# Side-chain swaps in a nanobody against a DUF2690 protein

The target is a DUF2690 domain-containing protein from Actinomycetes, and the binder is a nanobody (VHH).

Target sequence: MKKALPIIAAAVAGLLAPGVAHAETPPGCASAQQIGSTAYVKMGGQTAASVKQFAGCGTNWGYVFVWADWAAKYDLFHVTAAVTTDDGTNHGKVIGRVDQREVWSKATATIASCTRALGVVSLGEDGWSAYSSRRC

Starting nanobody: EVQLLESGGGEVQPGGSLRLSCAASGFTFSKNLMSWYRQAPGKQREWVSVIFHDGETFYAESVKGRFTISRDNAKNTLYLQMSSLRAEDTAVYYCAKLDFSDPVFSLYWGQGTLVTVKP

Structure prediction before any mutation:
């Protein structure tokens, strides 16, 4: 079932169609849709992951997806997803298992706040992050 | 090694102004959000302001309209311009960054700089 994510993770700018079946659907909310623009976690000149924010069912999620070509080169990484409010507070933080490439935050009761998704890729003593666009 | 060094604190009268600086090193300054926190005597450390990597800024309600956060990415320096200072602004001020290599996202911060607003 991992194959569905690479199709959607293409980094080409463009409008994503609603209703993606199950590749980018948070647990427990099939109607959730991406809000705002995708951000990218950069490790030097390489892209490690995509970071997206979703909204639906009265909640927000952060979503992080590690790119296959990056994951083929690097091992023993962790991915963290969260929703960040304007004061910099991270809500719904989830740390994936070692080498887990797809991580959803917990659903967060932040729909009334302006929010971004935070994505972090950690490797050894290093970490790289990105924030999706701010949405209110 | 991450280092954050705050400066610019001092004594002022109510209504006065100060500009705090934070010299940063040991990380890619321009890609990180940066924050100011403060700790008044006998109180817990509280968030004051944040500036995101893209330049967007946000403030605690208690300082909104009186304080301005800014950054100079060429000098790796964070600033806090404080105006219309009040006695309740008396605190040690800290600049801070998140440690993204730490899964709990602990904070780095410096030794702080004392701001005293005298009656």
């Amino acid at each position: 079932m991992k194959k569905a994510l690479p199709i959607i993770a293409a980094a080409v700018a463009g409008l994503l169609a609603p209703g993606v079946a199950h590749a980018e659907t948070p647990p427990g909310c099939a109607s959730a849709q991406q809000i705002g623009s995708t951000a990218y976690v950069k490790m030097g000149g390489q892209t490690a992951a995509s970071v997206k924010q979703f909204a639906g069912c009265g909640t927000n999620w952060g979503y992080v997806f590690v790119w296959a070509d990056w994951a083929a080169k690097y091992d023993l990484f962790h991915v963290t997803a969260a929703v960040t409010t304007d004061d910099g507070t991270n809500h719904g933080k989830v740390i994936g298992r070692v080498d887990q490439r797809e991580v959803w935050s917990k659903a967060t009761a932040t729909i009334a706040s302006c929010t971004r998704a935070l994505g972090v890729v950690s490797l050894g003593e290093d970490g790289w992050s990105a924030y999706s666009s701010r949405r209110c | 090694e991450v280092q954050l060094l705050e400066s610019g604190g001092g004594e002022v009268q109510p209504g006065g102004s100060l500009r705090l600086s934070c010299a940063a090193s040991g990380f890619t300054f321009s890609k990180n959000l940066m924050s100011w926190y403060r700790q008044a005597p006998g109180k817990q450390r509280e968030w004051v302001s944040v500036i995101f990597h893209d330049g967007e800024t946000f403030y605690a309600e208690s300082v909104k309209g009186r304080f301005t956060i800014s950054r100079d990415n060429a000098k790796n320096t964070l600033y806090l311009q404080m105006s219309s200072l009040r006695a309740e602004d008396t605190a040690v001020y800290y600049c801070a960054k998140l440690d993204f290599s730490d899964p709990v996202f602990s904070l780095y911060w410096g030794q702080g700089t004392l701001v005293t607003v005298k009656p």

Numbering is sequential along each chain and follows no antibody scheme. All structures and outcomes here are computed predictions, not measurements.

The site spans several target strands and loops. The nanobody's CDR2 faces target residues D86, R116, Y131 and R134, while CDR3 covers the target's hydrophobic L118 and V120 and reaches K93 and I95.

Each trial makes one swap in the parent sequence, the best design so far, and is compared with it. Only swaps that improve predicted binding are carried forward.

## 1. F100D

Binder F100, in CDR3, rests on target L118, V120 and S129 and makes a backbone hydrogen bond to S122. With aspartate here, predicted binding is greatly reduced. No reliable complex emerges, probably because a short, charged side chain suits this largely hydrophobic patch poorly.

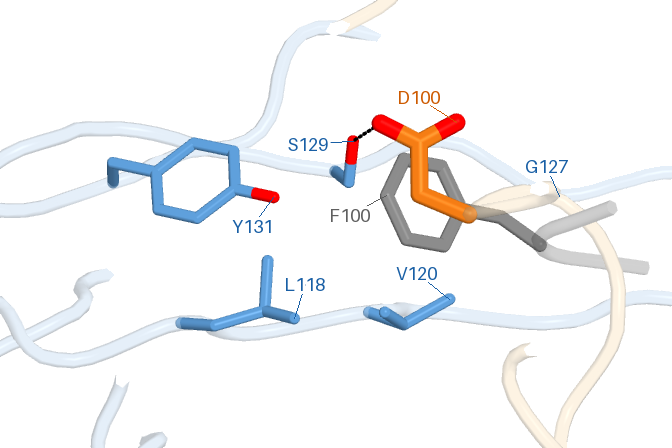
F100D, with the old side chain gray, the new one orange, and target residues including L118, V120 and S129 blue. In every panel, a dashed line is a polar contact in that particular model; the text counts only contacts that most of the models share.

## 2. F58Q

Glutamine replaces CDR2's F58, which lies against target D86 and R134. The modelled interface deteriorates sharply, leaving the binder's placement uncertain. A flexible amide likely cannot replace the ring's flat packing surface.

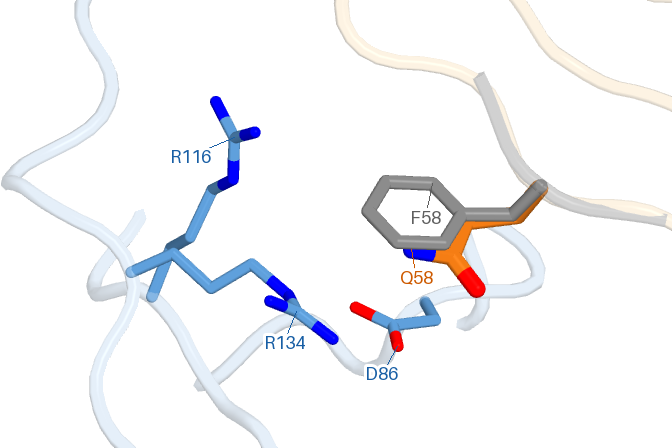
F58Q, overlaid on the parent's pose, near target D86, R116 and R134.

## 3. D102T

D102 in CDR3, which has no persistent target contact, becomes threonine. Predicted binding is improved, and T102 enters the parent sequence. Threonine makes no lasting contact either, and binder F100 loses its backbone hydrogen bond to target S122, so the contacts do not explain the gain.

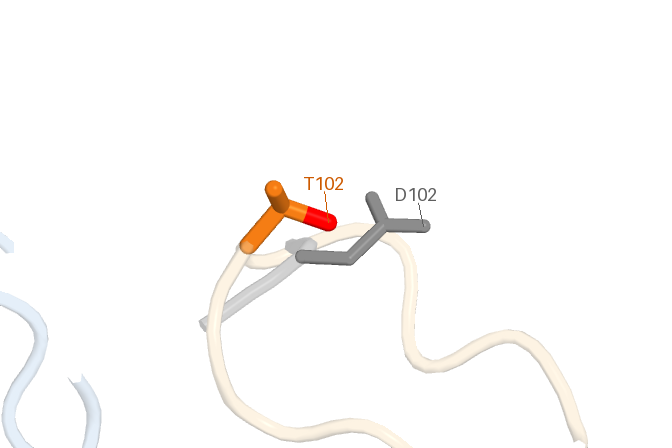
D102T, with no target residue close enough to draw.

## 4. E56D

Binder E56, in CDR2, forms a salt bridge with target R116. Shortening it to aspartate improves the modelled interface, and the swap is kept. The bridge remains; with one fewer rotatable bond, aspartate may give up less freedom in forming it.

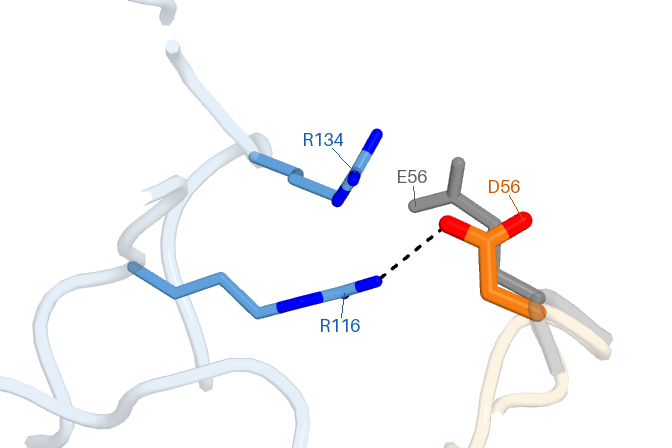
E56D beside target R116 and R134.

## 5. L98H

L98 in CDR3 only grazes target N90 and Y131. Histidine in its place reduces predicted binding. H98 hydrogen-bonds to the backbone of target G88, but binder P103 and V104 lose their backbone hydrogen bonds to target K93. Accommodating the ring may shift the loop unfavorably.

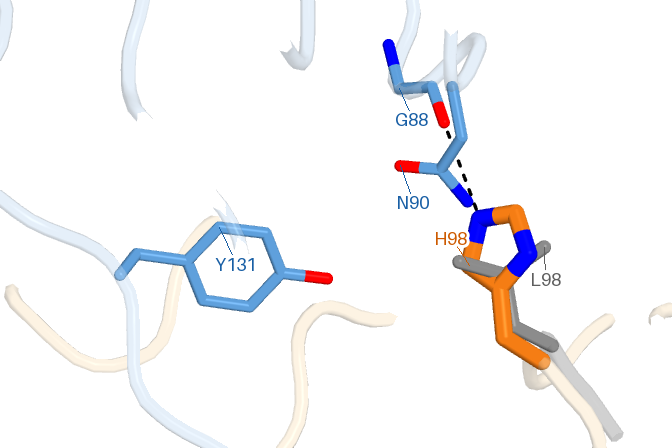
L98H among target G88, N90 and Y131.

## 6. P103E

CDR3's P103 touches target I95, and its backbone hydrogen-bonds to K93. On swapping it for glutamate, predicted binding falls steeply, with no dependable arrangement to inspect. Proline's rigidity may help shape the loop, and a charge is a poor partner for I95.

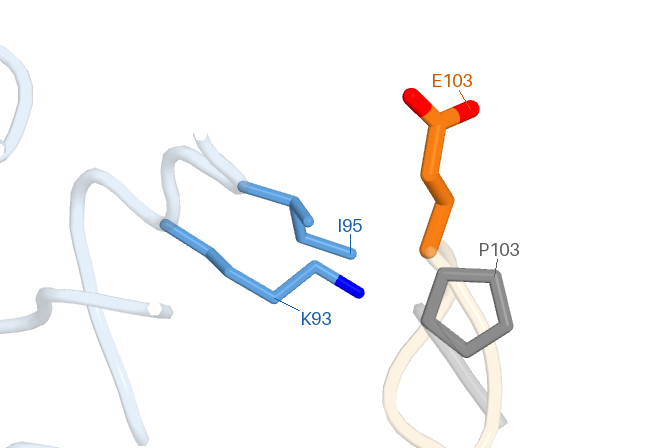
P103E near target K93 and I95.

## 7. F52R

In the parent sequence, CDR2's F52 sits against target T84, D86, R116 and Y131. Arginine here greatly reduces predicted binding. Its contacts are uncertain, but losing the ring and bringing a positive charge near R116 are both plausible costs.

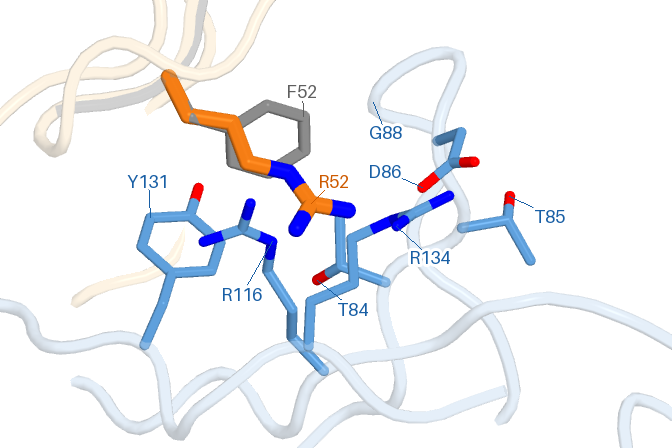
F52R, overlaid on the parent's pose, with target T84, D86, R116 and Y131.

## 8. F52N

Asparagine now replaces the same binder ring beside target R116 and Y131. The modelled interface deteriorates severely and has no well-defined geometry. Since asparagine is neutral, lost aromatic packing is a likelier common cause than charge alone.

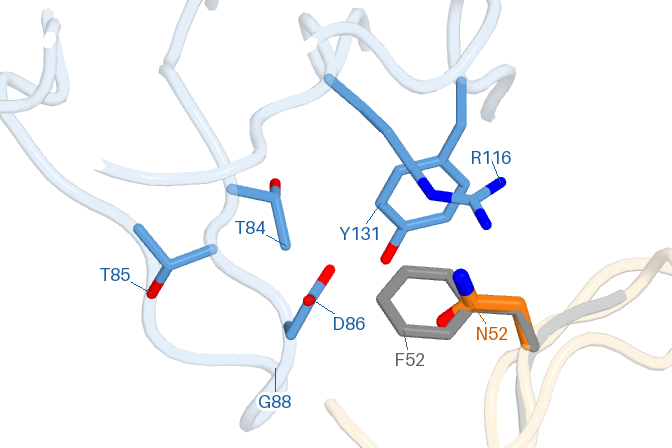
F52N, overlaid on the parent's pose, among target T84, D86, R116 and Y131.

## 9. F58W

Binder F58, against target D86 and R134, becomes the larger aromatic tryptophan. Predicted binding is much reduced, and the complex cannot be placed reliably. Aromatic character alone seems insufficient; the double ring may not fit.

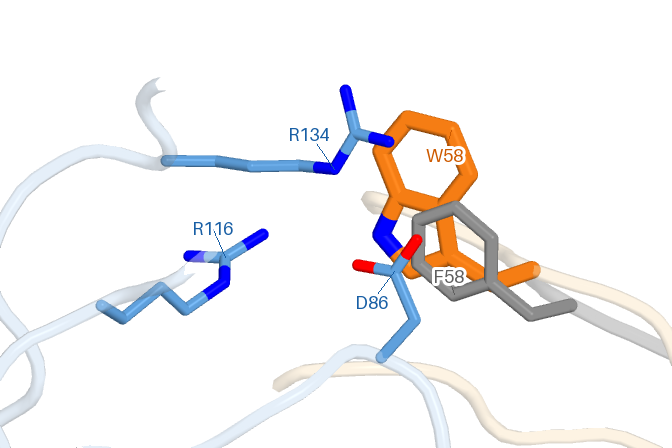
F58W beside target D86, R116 and R134.

## 10. V104D

This trial puts aspartate at CDR3's V104, whose backbone hydrogen-bonds to target K93. Predicted binding is essentially unchanged, so valine stays. D104 keeps the bond, suggesting that this position works mainly through its backbone.

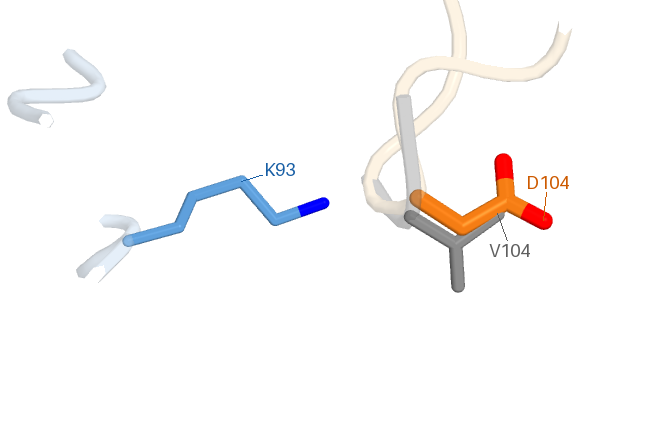
V104D next to target K93.

## 11. P103I

Isoleucine replaces binder P103, the neighbor of target K93 and I95. The modelled interface deteriorates. I103 touches target H78 and I95, and binder L33 gains contact with target Y131, but the backbone bond from position 103 to K93 disappears. Hydrophobic packing may compensate only partly for proline's shape.

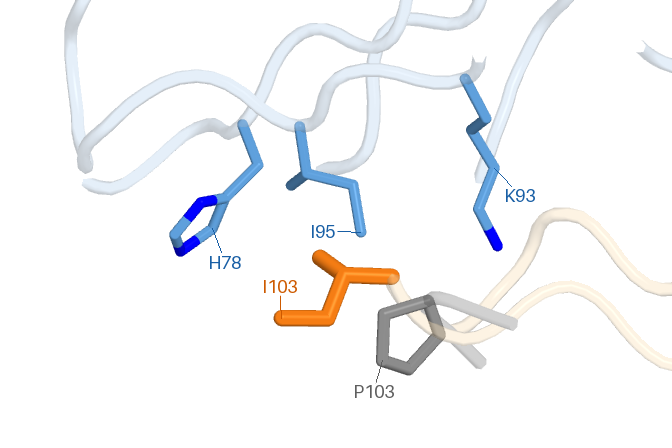
P103I with target H78, K93 and I95.

## 12. F58R

Binder F58 trades its ring, lying on target D86 and R134, for arginine. Predicted binding drops heavily, and no trustworthy structure results. Although arginine could in principle pair with D86, it probably loses the ring's fit and may repel R134.

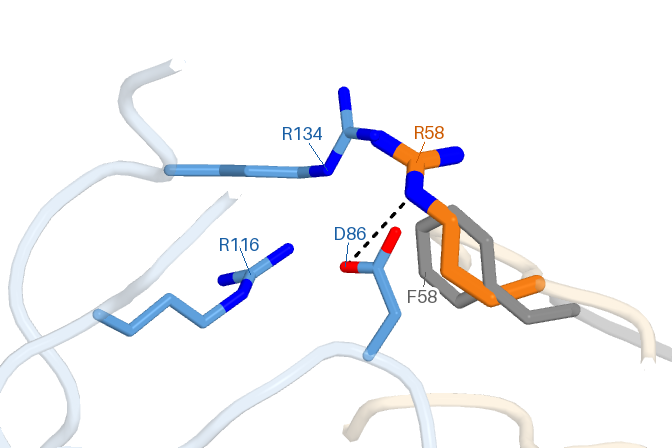
F58R near target D86, R116 and R134.

## 13. F52E

Glutamate takes the place of binder F52, whose target neighbors include both D86 and R116. There is a large reduction in predicted binding, with the new contacts unresolved. Positive, neutral and negative replacements all fare similarly, pointing to a need for the ring's packing.

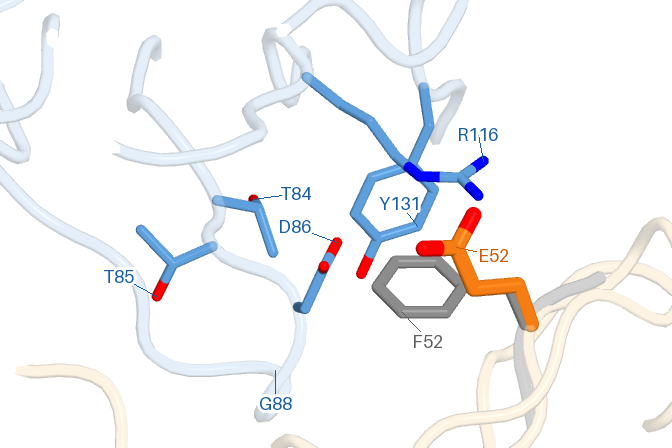
F52E, overlaid on the parent's pose, near target T84, D86, R116 and Y131.

## 14. F100Y

Tyrosine adds a hydroxyl to binder F100, which covers target L118, V120 and S129. The modelled interface deteriorates drastically, leaving no clear binding arrangement. The patch may lack room for the hydroxyl or, as with aspartate, penalize burying a polar group.

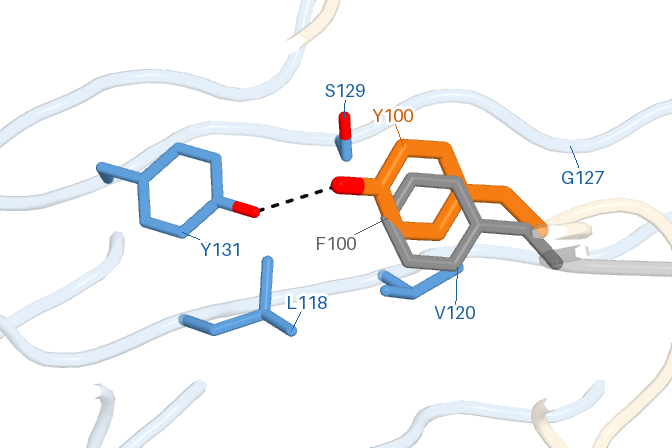
F100Y with target L118, V120 and S129.

## 15. D54Y

CDR2's D54, another salt-bridge partner of target R116, becomes tyrosine. Predicted binding is sharply reduced, and the binder's position is uncertain. The lost charge pair is a likely cause, though added bulk could contribute.

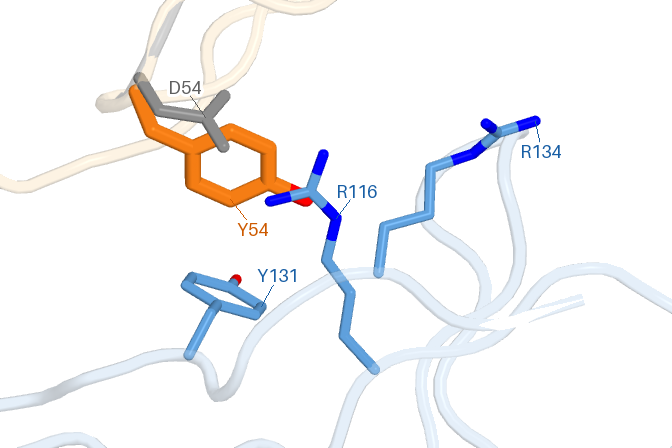
D54Y, overlaid on the parent's pose, beside target R116, Y131 and R134.

## 16. F58M

Methionine offers a flexible hydrophobic chain where binder F58 meets target D86 and R134. The modelled interface deteriorates greatly, yielding no dependable contacts. Together with glutamine, tryptophan and arginine, this suggests that phenylalanine's particular size and flatness matter.

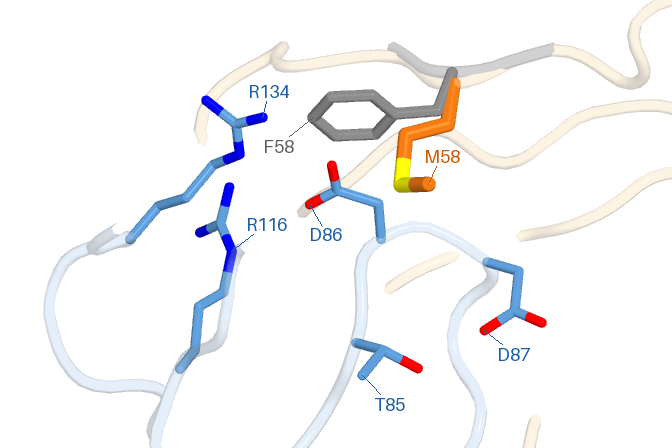
F58M, overlaid on the parent's pose, with target D86, R116 and R134.

## 17. L98V

Binder L98, lightly touching target N90 and Y131, shrinks to valine. Predicted binding stays about the same, and the parent sequence keeps leucine. V98 makes no sustained target contact, so leucine's light touch probably contributes little.

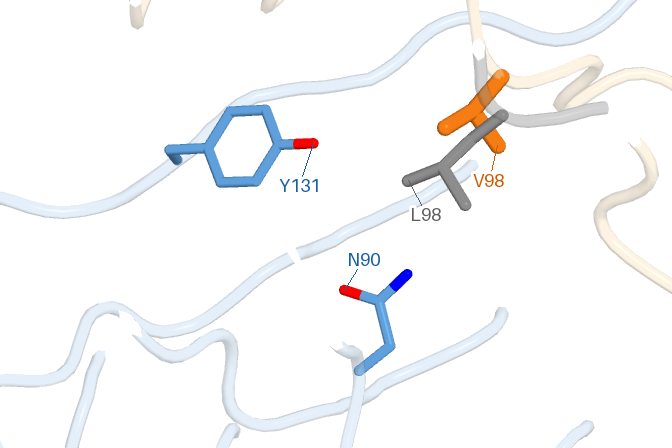
L98V near target N90 and Y131.

## 18. L98D

Aspartate replaces the same binder leucine at the edge of target N90 and Y131. Predicted binding is greatly improved, and the swap is kept.

D98 hydrogen-bonds to target N90. In CDR1, K31 gains a backbone hydrogen bond to target S129, and L33 settles against target G88 and Y131. Meanwhile, binder P103 loses its contacts with target K93 and I95, and binder F105 leaves target T80. A small polar partner for N90 may allow a better overall seating than leucine, valine or the bulkier histidine does.

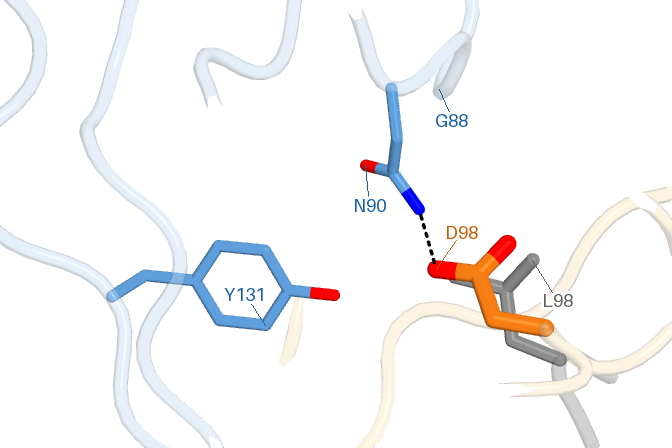
L98D among target G88, N90 and Y131.

## The best design

The best variant carries E56D, L98D and D102T, and its predicted binding is greatly improved over the starting nanobody's.

Final sequence: EVQLLESGGGEVQPGGSLRLSCAASGFTFSKNLMSWYRQAPGKQREWVSVIFHDGDTFYAESVKGRFTISRDNAKNTLYLQMSSLRAEDTAVYYCAKDDFSTPVFSLYWGQGTLVTVKP

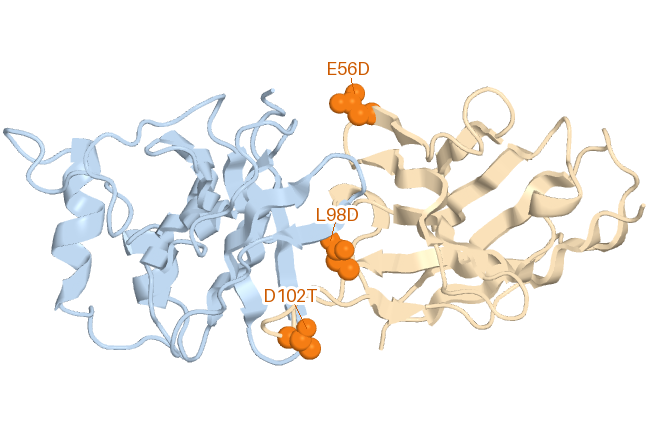
The final complex, with the target pale blue, the binder pale orange, and the side chains changed by E56D, L98D and D102T as orange spheres.

## What this target wants from a binder

The predictions favor phenylalanine at three binder positions: 52 against target T84, D86 and R116; 58 against D86 and R134; and 100 over L118, V120 and S129. They also favor short acidic side chains with specific partners: binder D54 and D56 for target R116, and binder D98 for target N90.

Target K93 is held by the CDR3 backbone, through D99, T102 and V104 in the final model. In this loop the predictions prefer threonine to aspartate at 102 and proline to isoleucine or glutamate at 103, while 104 accepts valine or aspartate.

They argue against histidine at 98, tyrosine at 54, and every tested replacement of the three phenylalanines, including the seemingly conservative F58W and F100Y.